The target is a MarR family transcriptional regulator from Acinetobacter.

Target sequence: MKHPLDNKTVDCFNSKYAVKHGERMILVLKNIINKRGRTSMKEVQGWIGISSSASGTFVRQLIAAGYLETNSKRPVSLKATEKAKQLFGVAA

Starting minibinder sequence: HNEELEKIAKRLLKYKPNEIVFMIGRILKDIREAFKSNPKEYAPYELKAAQDALFQAKAYMKLKGTKNKKLKKLIKEIEELIEEIKAYM

Modelled complex:
């Protein structure tokens, strides 16, 4: 059971951590949108420089938010959704 | 504490207004979800996070000199959330 004063819980509400997390999301989404073809999980991990497990969690958050989709096959590949392209793409 | 928030706001100047709305909007969403699930236990942390987010959004808008409508709307939403949390506490 997580305690309310758990360092990870406090860090999630810390504005410096929250801003850094948002910056990583913008970086990944822009890279995927600008890349020709599909993006692998290894590429994402390389861009943000964190563990494989943390990268997977990060990507799942973007999928749940509607910014990324997967191919339903293995190896998993990623593509930006129309929602992401409208927000971060060049169509403006 | 506000000095640290100003440093962060200045670092955010490299981003476009819509990108700031995305970043801060995600923070706001996380605060609302935590507030709905366990408001009594997390309210002080949620209030602080919302106040920090409000400061950053306002500082960004002032420093950038932008009148972006989505950012103004986000600021209003944060102000409303802060009042909702305070009323609960």
């Amino acid at each position: 059971m997580k305690h309310p004063l758990d360092n990870k819980t406090v860090d999630c509400f810390n504005s410096k951590y929250a801003v850094k997390h948002g910056e990583r999301m913008i970086l990944v989404l822009k890279n995927i949108i600008n890349k020709r073809g599909r993006t692998s999980m290894k590429e994402v991990q390389g861009w943000i420089g964190i563990s494989s497990s943390a990268s997977g969690t990060f990507v799942r958050q973007l999928i749940a938010a509607g910014y990324l989709e997967t191919n339903s096959k293995r190896p998993v590949s990623l593509k930006a959704t129309e929602k992401a392209k409208q927000l971060f793409g060049v169509a403006a | 504490h506000n000095e640290e928030l100003e440093k962060i706001a200045k670092r955010l100047l490299k981003y476009k207004p819509n990108e700031i709305v995305f970043m801060i909007g995600r923070i706001l969403k996380d605060i609302r979800e935590a507030f709905k699930s366990n408001p009594k236990e997390y309210a002080p942390y949620e209030l602080k996070a919302a106040q920090d987010a409000l400061f950053q959004a306002k500082a960004y808008m002032k420093l950038k000199g932008t009148k972006n409508k989505k950012l103004k709307k986000l600021i209003k939403e944060i102000e409303e959330l802060i009042e909702e949390i305070k009323a609960y506490m």

Every complex described here is a predicted structure, and every effect on binding is computed from those models rather than measured.

The first round tries Glu19Ile/Tyr42Ile. Glu19, on the binder's second helix, forms a salt bridge with target Lys30 and leans on Phe88, while Tyr42, on its third helix, lies against target Pro4 and Thr9. In the prediction, the variant looks like a worse binder than the parent sequence. It has no reliable pose to inspect, though losing the charge pair is a plausible cost.

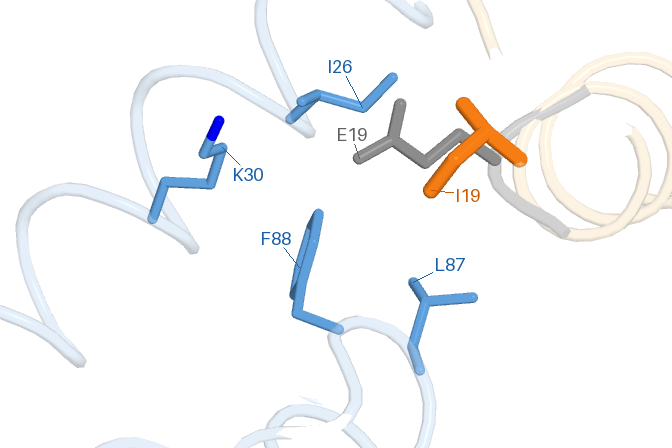
Glu19Ile, with the old side chain in gray, the new one in orange, and target Ile26, Lys30, Leu87 and Phe88 in blue. In every panel, a dashed line is a polar contact in that particular model; the text counts only contacts that most of the models share.

In Phe22Tyr/Glu41Ala, binder Phe22 on helix 2 starts out nestled among target Met25, Ile26, Tyr67, Leu87 and Phe88, and Glu41 on helix 3 touches target Pro4. Against the parent sequence, the pair is predicted to leave a far poorer binder. No convincing complex forms; I suspect the added hydroxyl is unwelcome in such a greasy pocket.

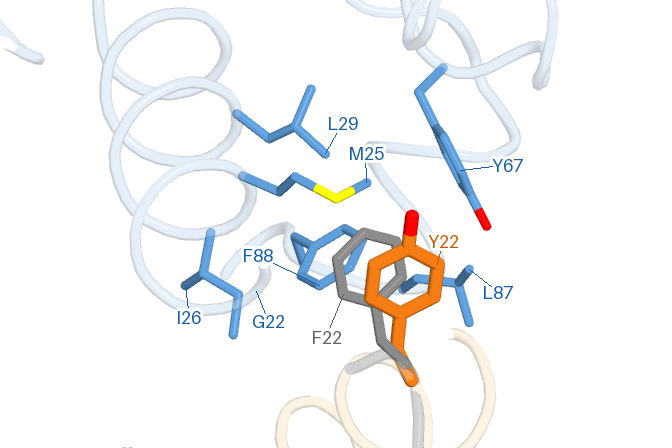
Phe22Tyr among target Met25, Ile26, Leu29, Tyr67, Leu87 and Phe88.

His1Ser changes the binder's N-terminal residue, which has no lasting contact with the target. The mutation leaves predicted affinity about where it was. Serine finds no partner either, which probably explains the indifference, and the parent sequence stays.

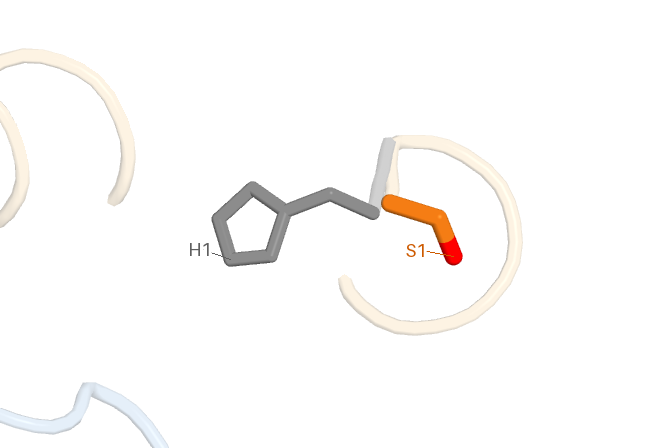
His1Ser, with no target residue near enough to be drawn.

Ala49Met/Gln56Ile alters binder helix 3, where Ala49 rests on target Phe13 and Gln56 grazes target Ser15 and Val19. Going by the model, this variant may well bind more tightly, and it becomes the parent sequence. Met49 lies against target Asn14 and Ser15, while Ile56 only brushes Val19. Elsewhere, binder Leu12 settles onto target Val19 and Glu23, and binder Tyr45 leaves target Phe13. The long, flexible methionine may fill space that alanine cannot, but the two mutations cannot be credited separately.

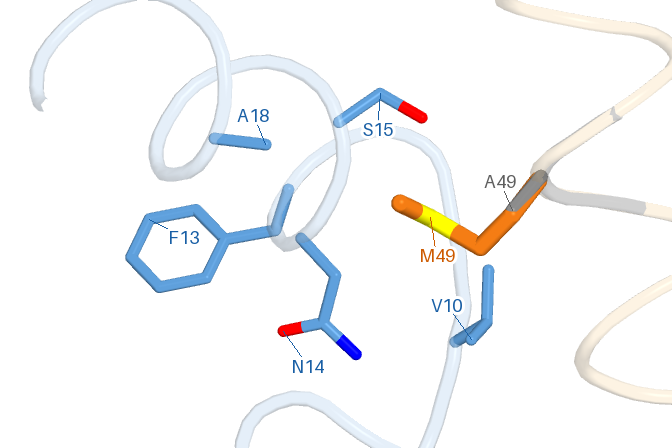
Ala49Met near target Val10, Phe13, Asn14, Ser15 and Ala18.

Next comes Tyr15Val/Met49Trp. Tyr15, in the loop after binder helix 1, hydrogen-bonds to target Glu23 and lays its ring against that residue and Ile26; binder Met49 covers target Asn14 and Ser15. The prediction: a much worse binder. With no dependable pose, I can only infer that valine gives up the hydrogen bond and that tryptophan may be too bulky.

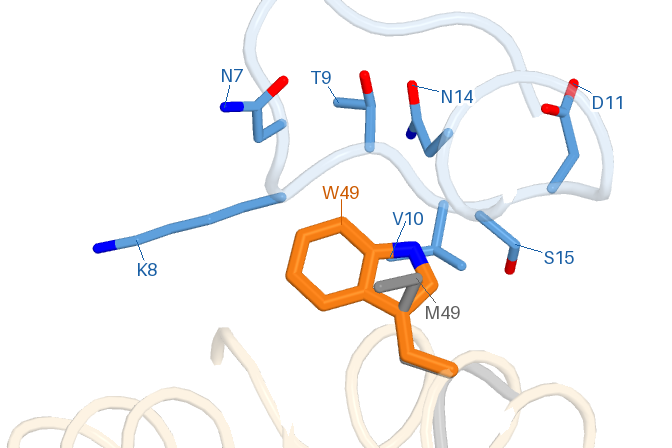
Met49Trp, overlaid on the earlier pose, near target Val10, Asp11, Asn14 and Ser15.

Tyr15Asn/Lys16Met replaces the same tyrosine, the partner of target Glu23 and Ile26, along with its loop neighbor, which just reaches target Val90. As modelled, the variant looks like a far worse binder than the parent sequence and cannot be placed with confidence. Asparagine can donate a hydrogen bond, but it probably lacks the reach and flat packing surface of tyrosine.

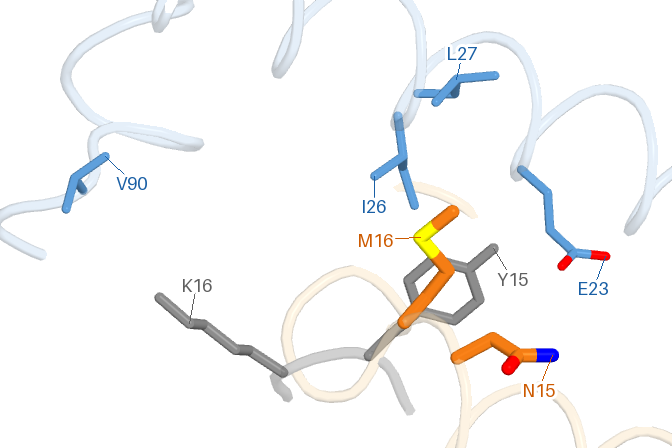
Tyr15Asn/Lys16Met, overlaid on the earlier pose, with target Glu23, Ile26, Leu27 and Val90.

The following round is Arg26Phe/Tyr45Phe. Binder Arg26, on helix 2, skims target Met25 and Ala65, and Tyr45, on helix 3, now rests on target Val10. Together the mutations are predicted to make a better binder, and both are carried forward. Phe26 fits against target Met25, Gln61, Leu62, Ala65 and Tyr67, while Phe45 meets target Asn14. An aromatic ring should suit the largely nonpolar patch around Leu62 better than a charged guanidinium does, although either mutation could contribute to the gain.

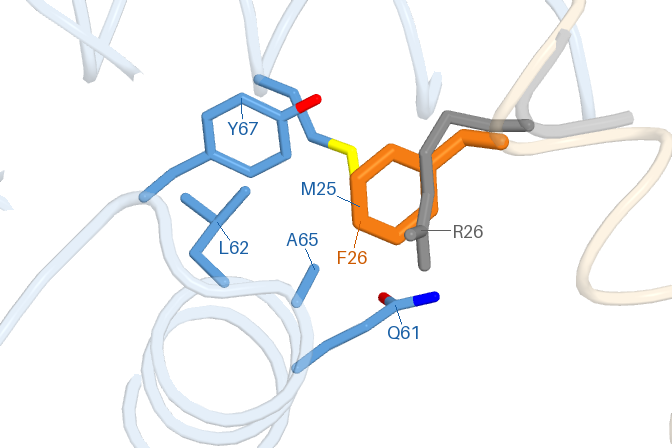
Arg26Phe beside target Met25, Gln61, Leu62, Ala65 and Tyr67.

Lys14Tyr/Tyr15Arg falls at the end of binder helix 1, where Lys14 brushes target Glu23 and Tyr15 hydrogen-bonds to it. The pair compromises predicted affinity. Tyr14 remains marginal, while Arg15 keeps the packing on target Glu23 and Ile26 and makes a salt bridge with the glutamate. It also brings a positive charge close to target Lys30, and that repulsion may outweigh the bridge.

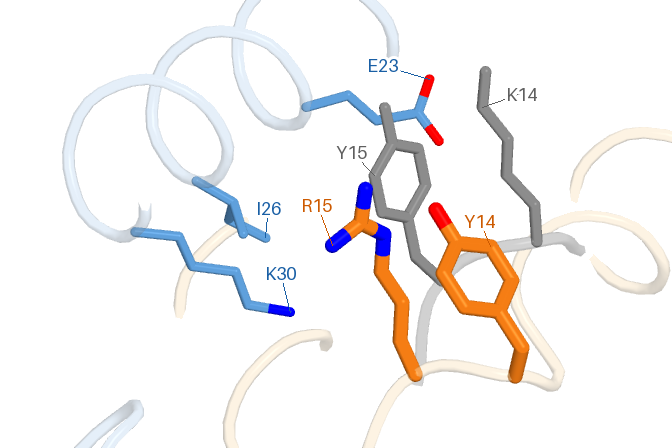
Lys14Tyr/Tyr15Arg with target Glu23, Ile26 and Lys30.

In Leu5Phe/Phe22Tyr, Leu5 on binder helix 1 begins in glancing contact with target Ser15, and Phe22 occupies its pocket, which now includes target Leu29. This variant is expected to bind much less tightly than the parent sequence. No credible pose emerges. A buried hydroxyl is again my suspect, though the extra bulk at position 5 could also matter.

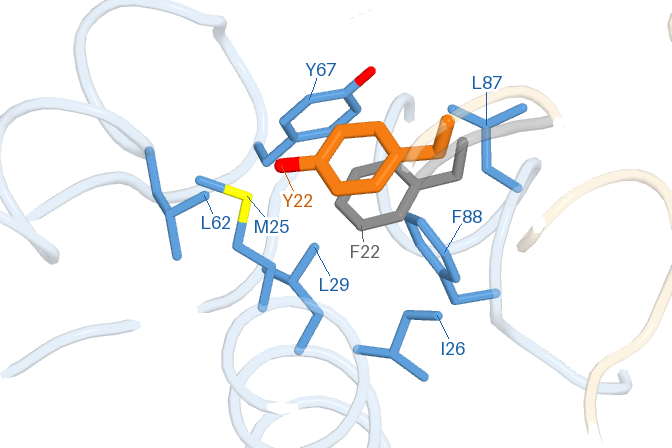
Phe22Tyr surrounded by target Met25, Ile26, Leu29, Leu62, Tyr67, Leu87 and Phe88.

Leu12His/Glu19Asp changes the helix 1 leucine that covers target Val19 and Glu23, and the glutamate paired with target Lys30. The computed result: a far worse binder. Its placement is uncertain, but histidine is a polar substitute for leucine, and aspartate, a methylene shorter than glutamate, may struggle to reach the lysine.

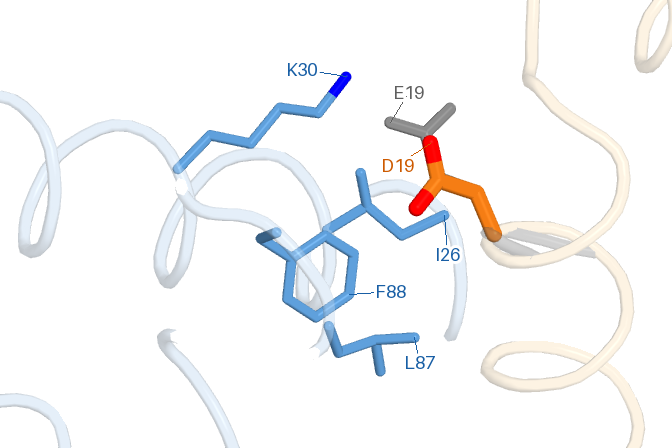
Glu19Asp, overlaid on the earlier pose, with target Ile26, Lys30, Leu87 and Phe88.

His1Ser returns, this time in a parent sequence whose His1 lies against target Cys12. The modelled variant looks like a better binder, and Ser1 is kept. It hydrogen-bonds to target Asp11 through both backbone and side chain. Binder Leu5 gains contact with target Cys12, and binder Glu4 moves against Asp11 despite their like charges, while binder Lys48 leaves Asp11 and Phe26 leaves target Gln61. The difference from the third round is probably context, since the N-terminus now lies within reach of this target loop.

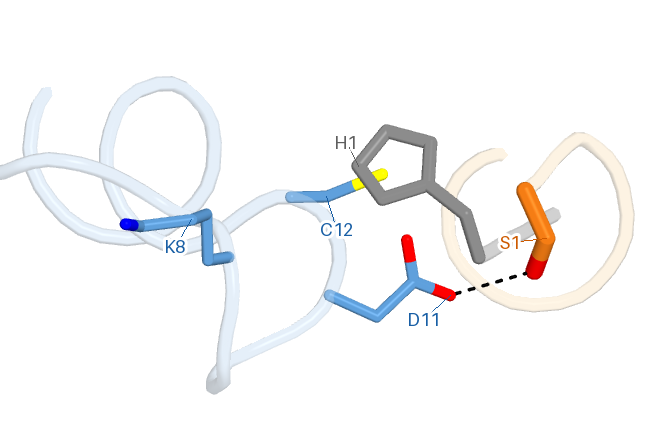
His1Ser beside target Lys8, Asp11 and Cys12.

Ser1Tyr then puts an aromatic residue in place of the serine bonded to target Asp11. Against the parent sequence, it is predicted to leave a much poorer binder. Tyr1 makes no stable contact, and binder Glu4 also comes away from Asp11. A hydroxyl alone seems insufficient; it probably has to sit close to the backbone.

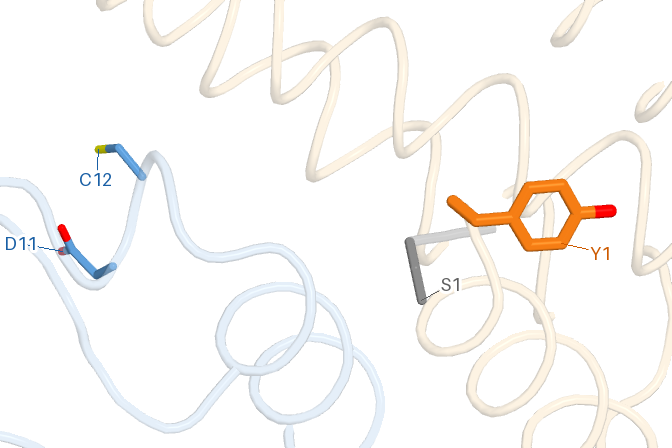
Ser1Tyr near target Asp11 and Cys12.

Met23Leu/Glu83Lys combines a helix 2 position facing target Val19, Gly22 and Glu23 with a helix 4 position outside the interface. The mutations spare predicted affinity without improving it, and neither is kept. Leu23 retains those neighbors and adds target Ile26, while Lys83 has no partner. Either aliphatic side chain seems able to cover this stretch of target helix.

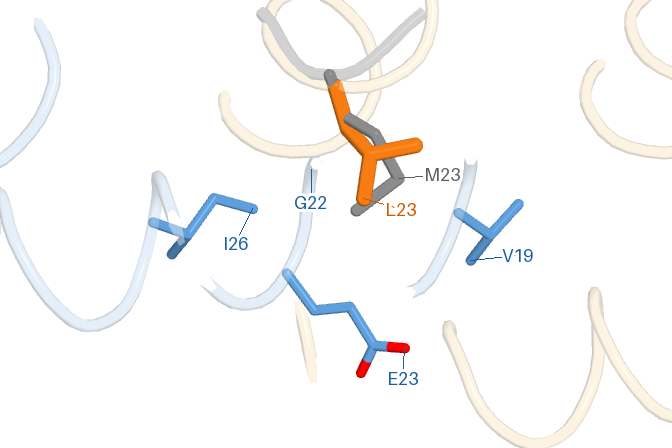
Met23Leu facing target Val19, Gly22, Glu23 and Ile26.

Asn18Asp/Ile27Val lies within binder helix 2, where Asn18 grazes target Leu87 and Ile27 sits on target Ala18. By the calculation, this variant may well bind far less tightly than the parent sequence. Asp18 presses on Leu87, Val27 hardly reaches Ala18, and binder Ser1 loses its side-chain bond to target Asp11. Both a charge against leucine and a gap over alanine could be costly.

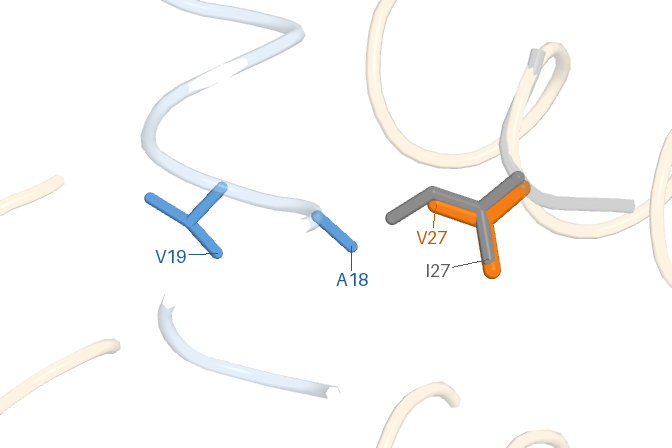
Ile27Val opposite target Ala18 and Val19.

In Lys29His/Phe45Tyr, the helix 2 lysine has no persistent target contact, and the phenylalanine rests on target Asn14. The prediction: a worse binder. His29 stays uninvolved, Tyr45 contacts target Asn7 instead, and the side-chain bond from binder Ser1 to target Asp11 goes. The restored hydroxyl may favor a less useful seating of the ring.

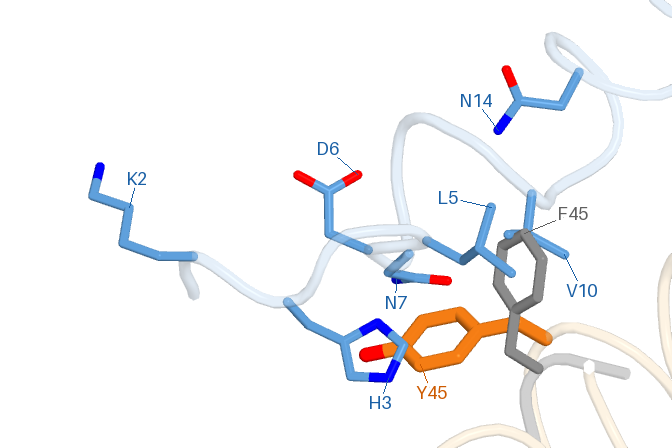
Phe45Tyr with target Leu5, Asp6, Asn7, Val10 and Asn14.

Glu19Ile/Glu46Asp changes the binder's partner for target Lys30 and Phe88, plus a helix 3 glutamate that currently has no firm contact. In the model, the variant looks like a much worse binder than the parent sequence. Ile19 lies against target Ile26, Leu87 and Phe88, and binder Asn18 bonds to the Leu87 backbone, but the salt bridge is gone, the pose shifts, and binder Ser1 loses both bonds to target Asp11. Extra nonpolar contact apparently cannot replace a charge pair that may hold the binder in register.

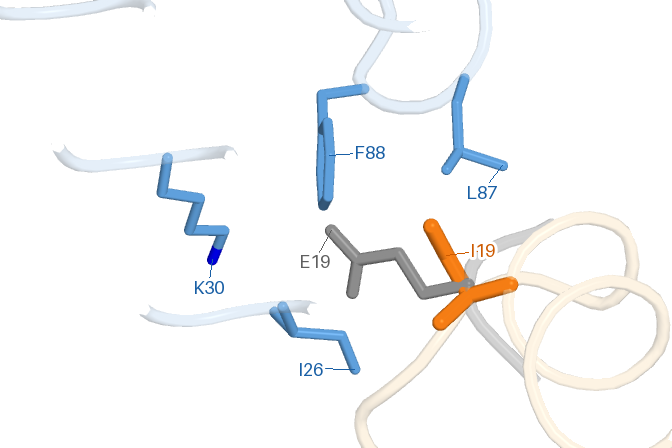
Glu19Ile among target Ile26, Lys30, Leu87 and Phe88.

Ser1Lys/Phe45Asn replaces the binder residues that meet target Asp11 and Asn14, respectively. The pair is predicted to leave a poorer binder than the parent sequence. Neither new side chain holds a contact, even though lysine could in principle pair with aspartate. That suggests geometry matters more than charge at position 1, and asparagine may be too small to stand in for the ring at 45.

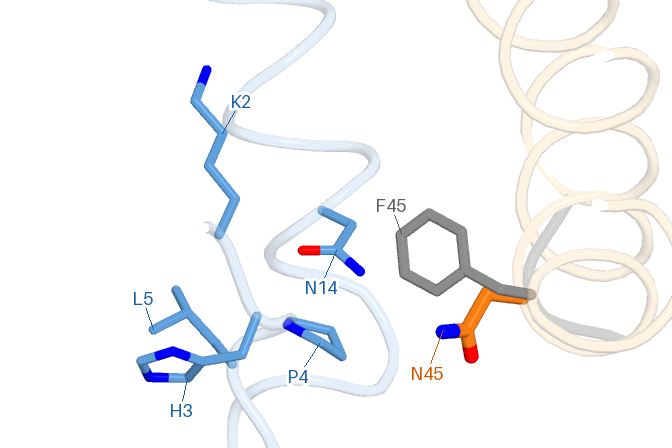
Phe45Asn near target Lys2, His3, Pro4, Leu5 and Asn14.

Tyr15Asn/Phe22Tyr alters both the binder ring that lies over target Glu23 and Ile26 and the one in the adjoining nonpolar pocket. The combination severely compromises predicted affinity. No trustworthy pose results, as in each earlier round containing either mutation, so lost packing and a buried hydroxyl remain inferences.

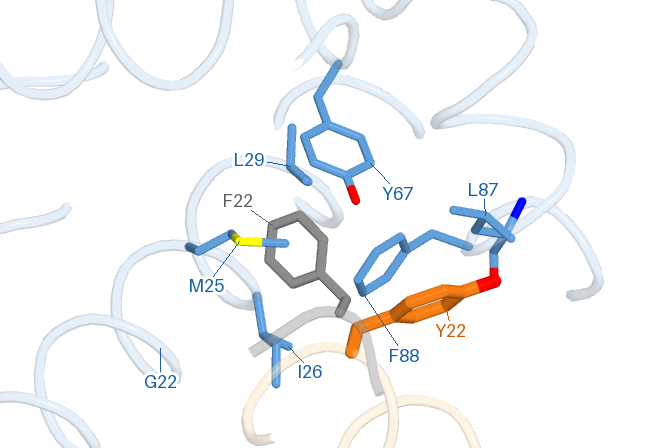
Phe22Tyr with target Gly22, Met25, Ile26, Leu29, Tyr67, Leu87 and Phe88.

Ile56Tyr enlarges a helix 3 residue that only skims target Val19. Taken alone, the modelled variant may well bind as tightly as the parent sequence, and it is not adopted. Tyr56 hydrogen-bonds to target Ser15 and covers both Ser15 and Val19, but binder Ser1 loses its bonds to target Asp11, so gains and losses may cancel.

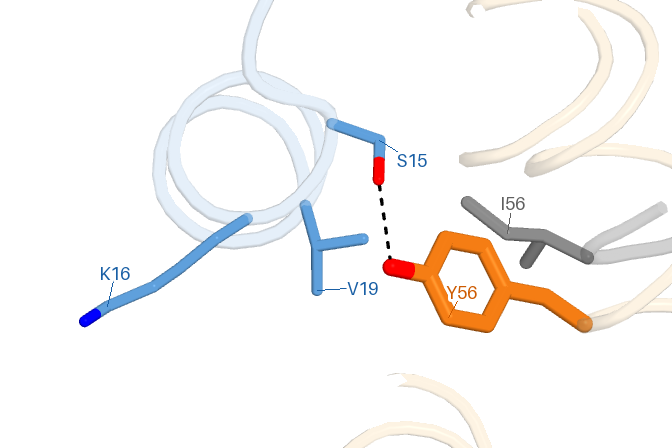
Ile56Tyr beside target Ser15, Lys16 and Val19.

The best design of the series carries His1Ser/Arg26Phe/Tyr45Phe/Ala49Met/Gln56Ile. It is predicted to be a far better binder than the start, with a confidently modelled interface.

Its sequence: SNEELEKIAKRLLKYKPNEIVFMIGFILKDIREAFKSNPKEYAPFELKMAQDALFIAKAYMKLKGTKNKKLKKLIKEIEELIEEIKAYM

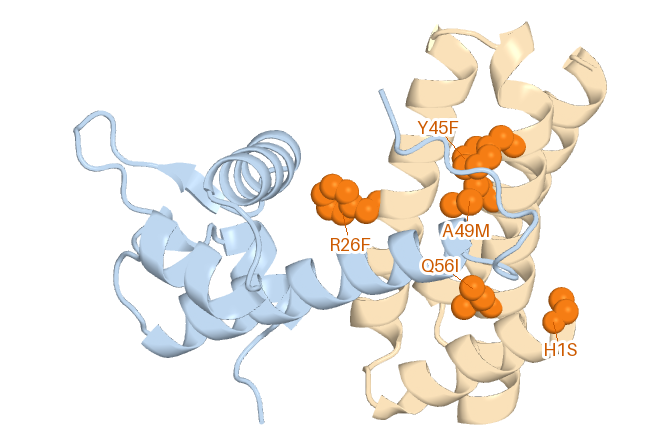
The whole final complex, with the target in pale blue, the binder in pale orange, and side chains that differ from the start as orange spheres.

What the predictions favor against this target is a nonpolar face on binder helix 2. Phe22 fills the pocket of target Met25, Ile26, Leu29, Tyr67, Leu87 and Phe88, and Phe26 extends the coverage toward target Leu62 and Ala65. Methionine or leucine serves at binder position 23, and isoleucine at 27 reaches target Ala18. On either side, the preferred design has Ile8 and Leu12 over target Val19, and Phe45 and Met49 against target Asn14, while position 56 accepts isoleucine or tyrosine.

Around that core, the models favor polar partners of particular lengths: binder Glu19 for target Lys30, Tyr15 for target Glu23 and, once the N-terminus is within reach, a small serine at position 1 for target Asp11. They disfavor large residues at position 1, most clearly tyrosine. On the evidence of paired mutations, they also argue against a hydroxyl on the ring at 22, tyrosine or asparagine at 45, a shorter side chain at 27, and giving up Tyr15 or Glu19, even for residues that could in principle bond to the same partners.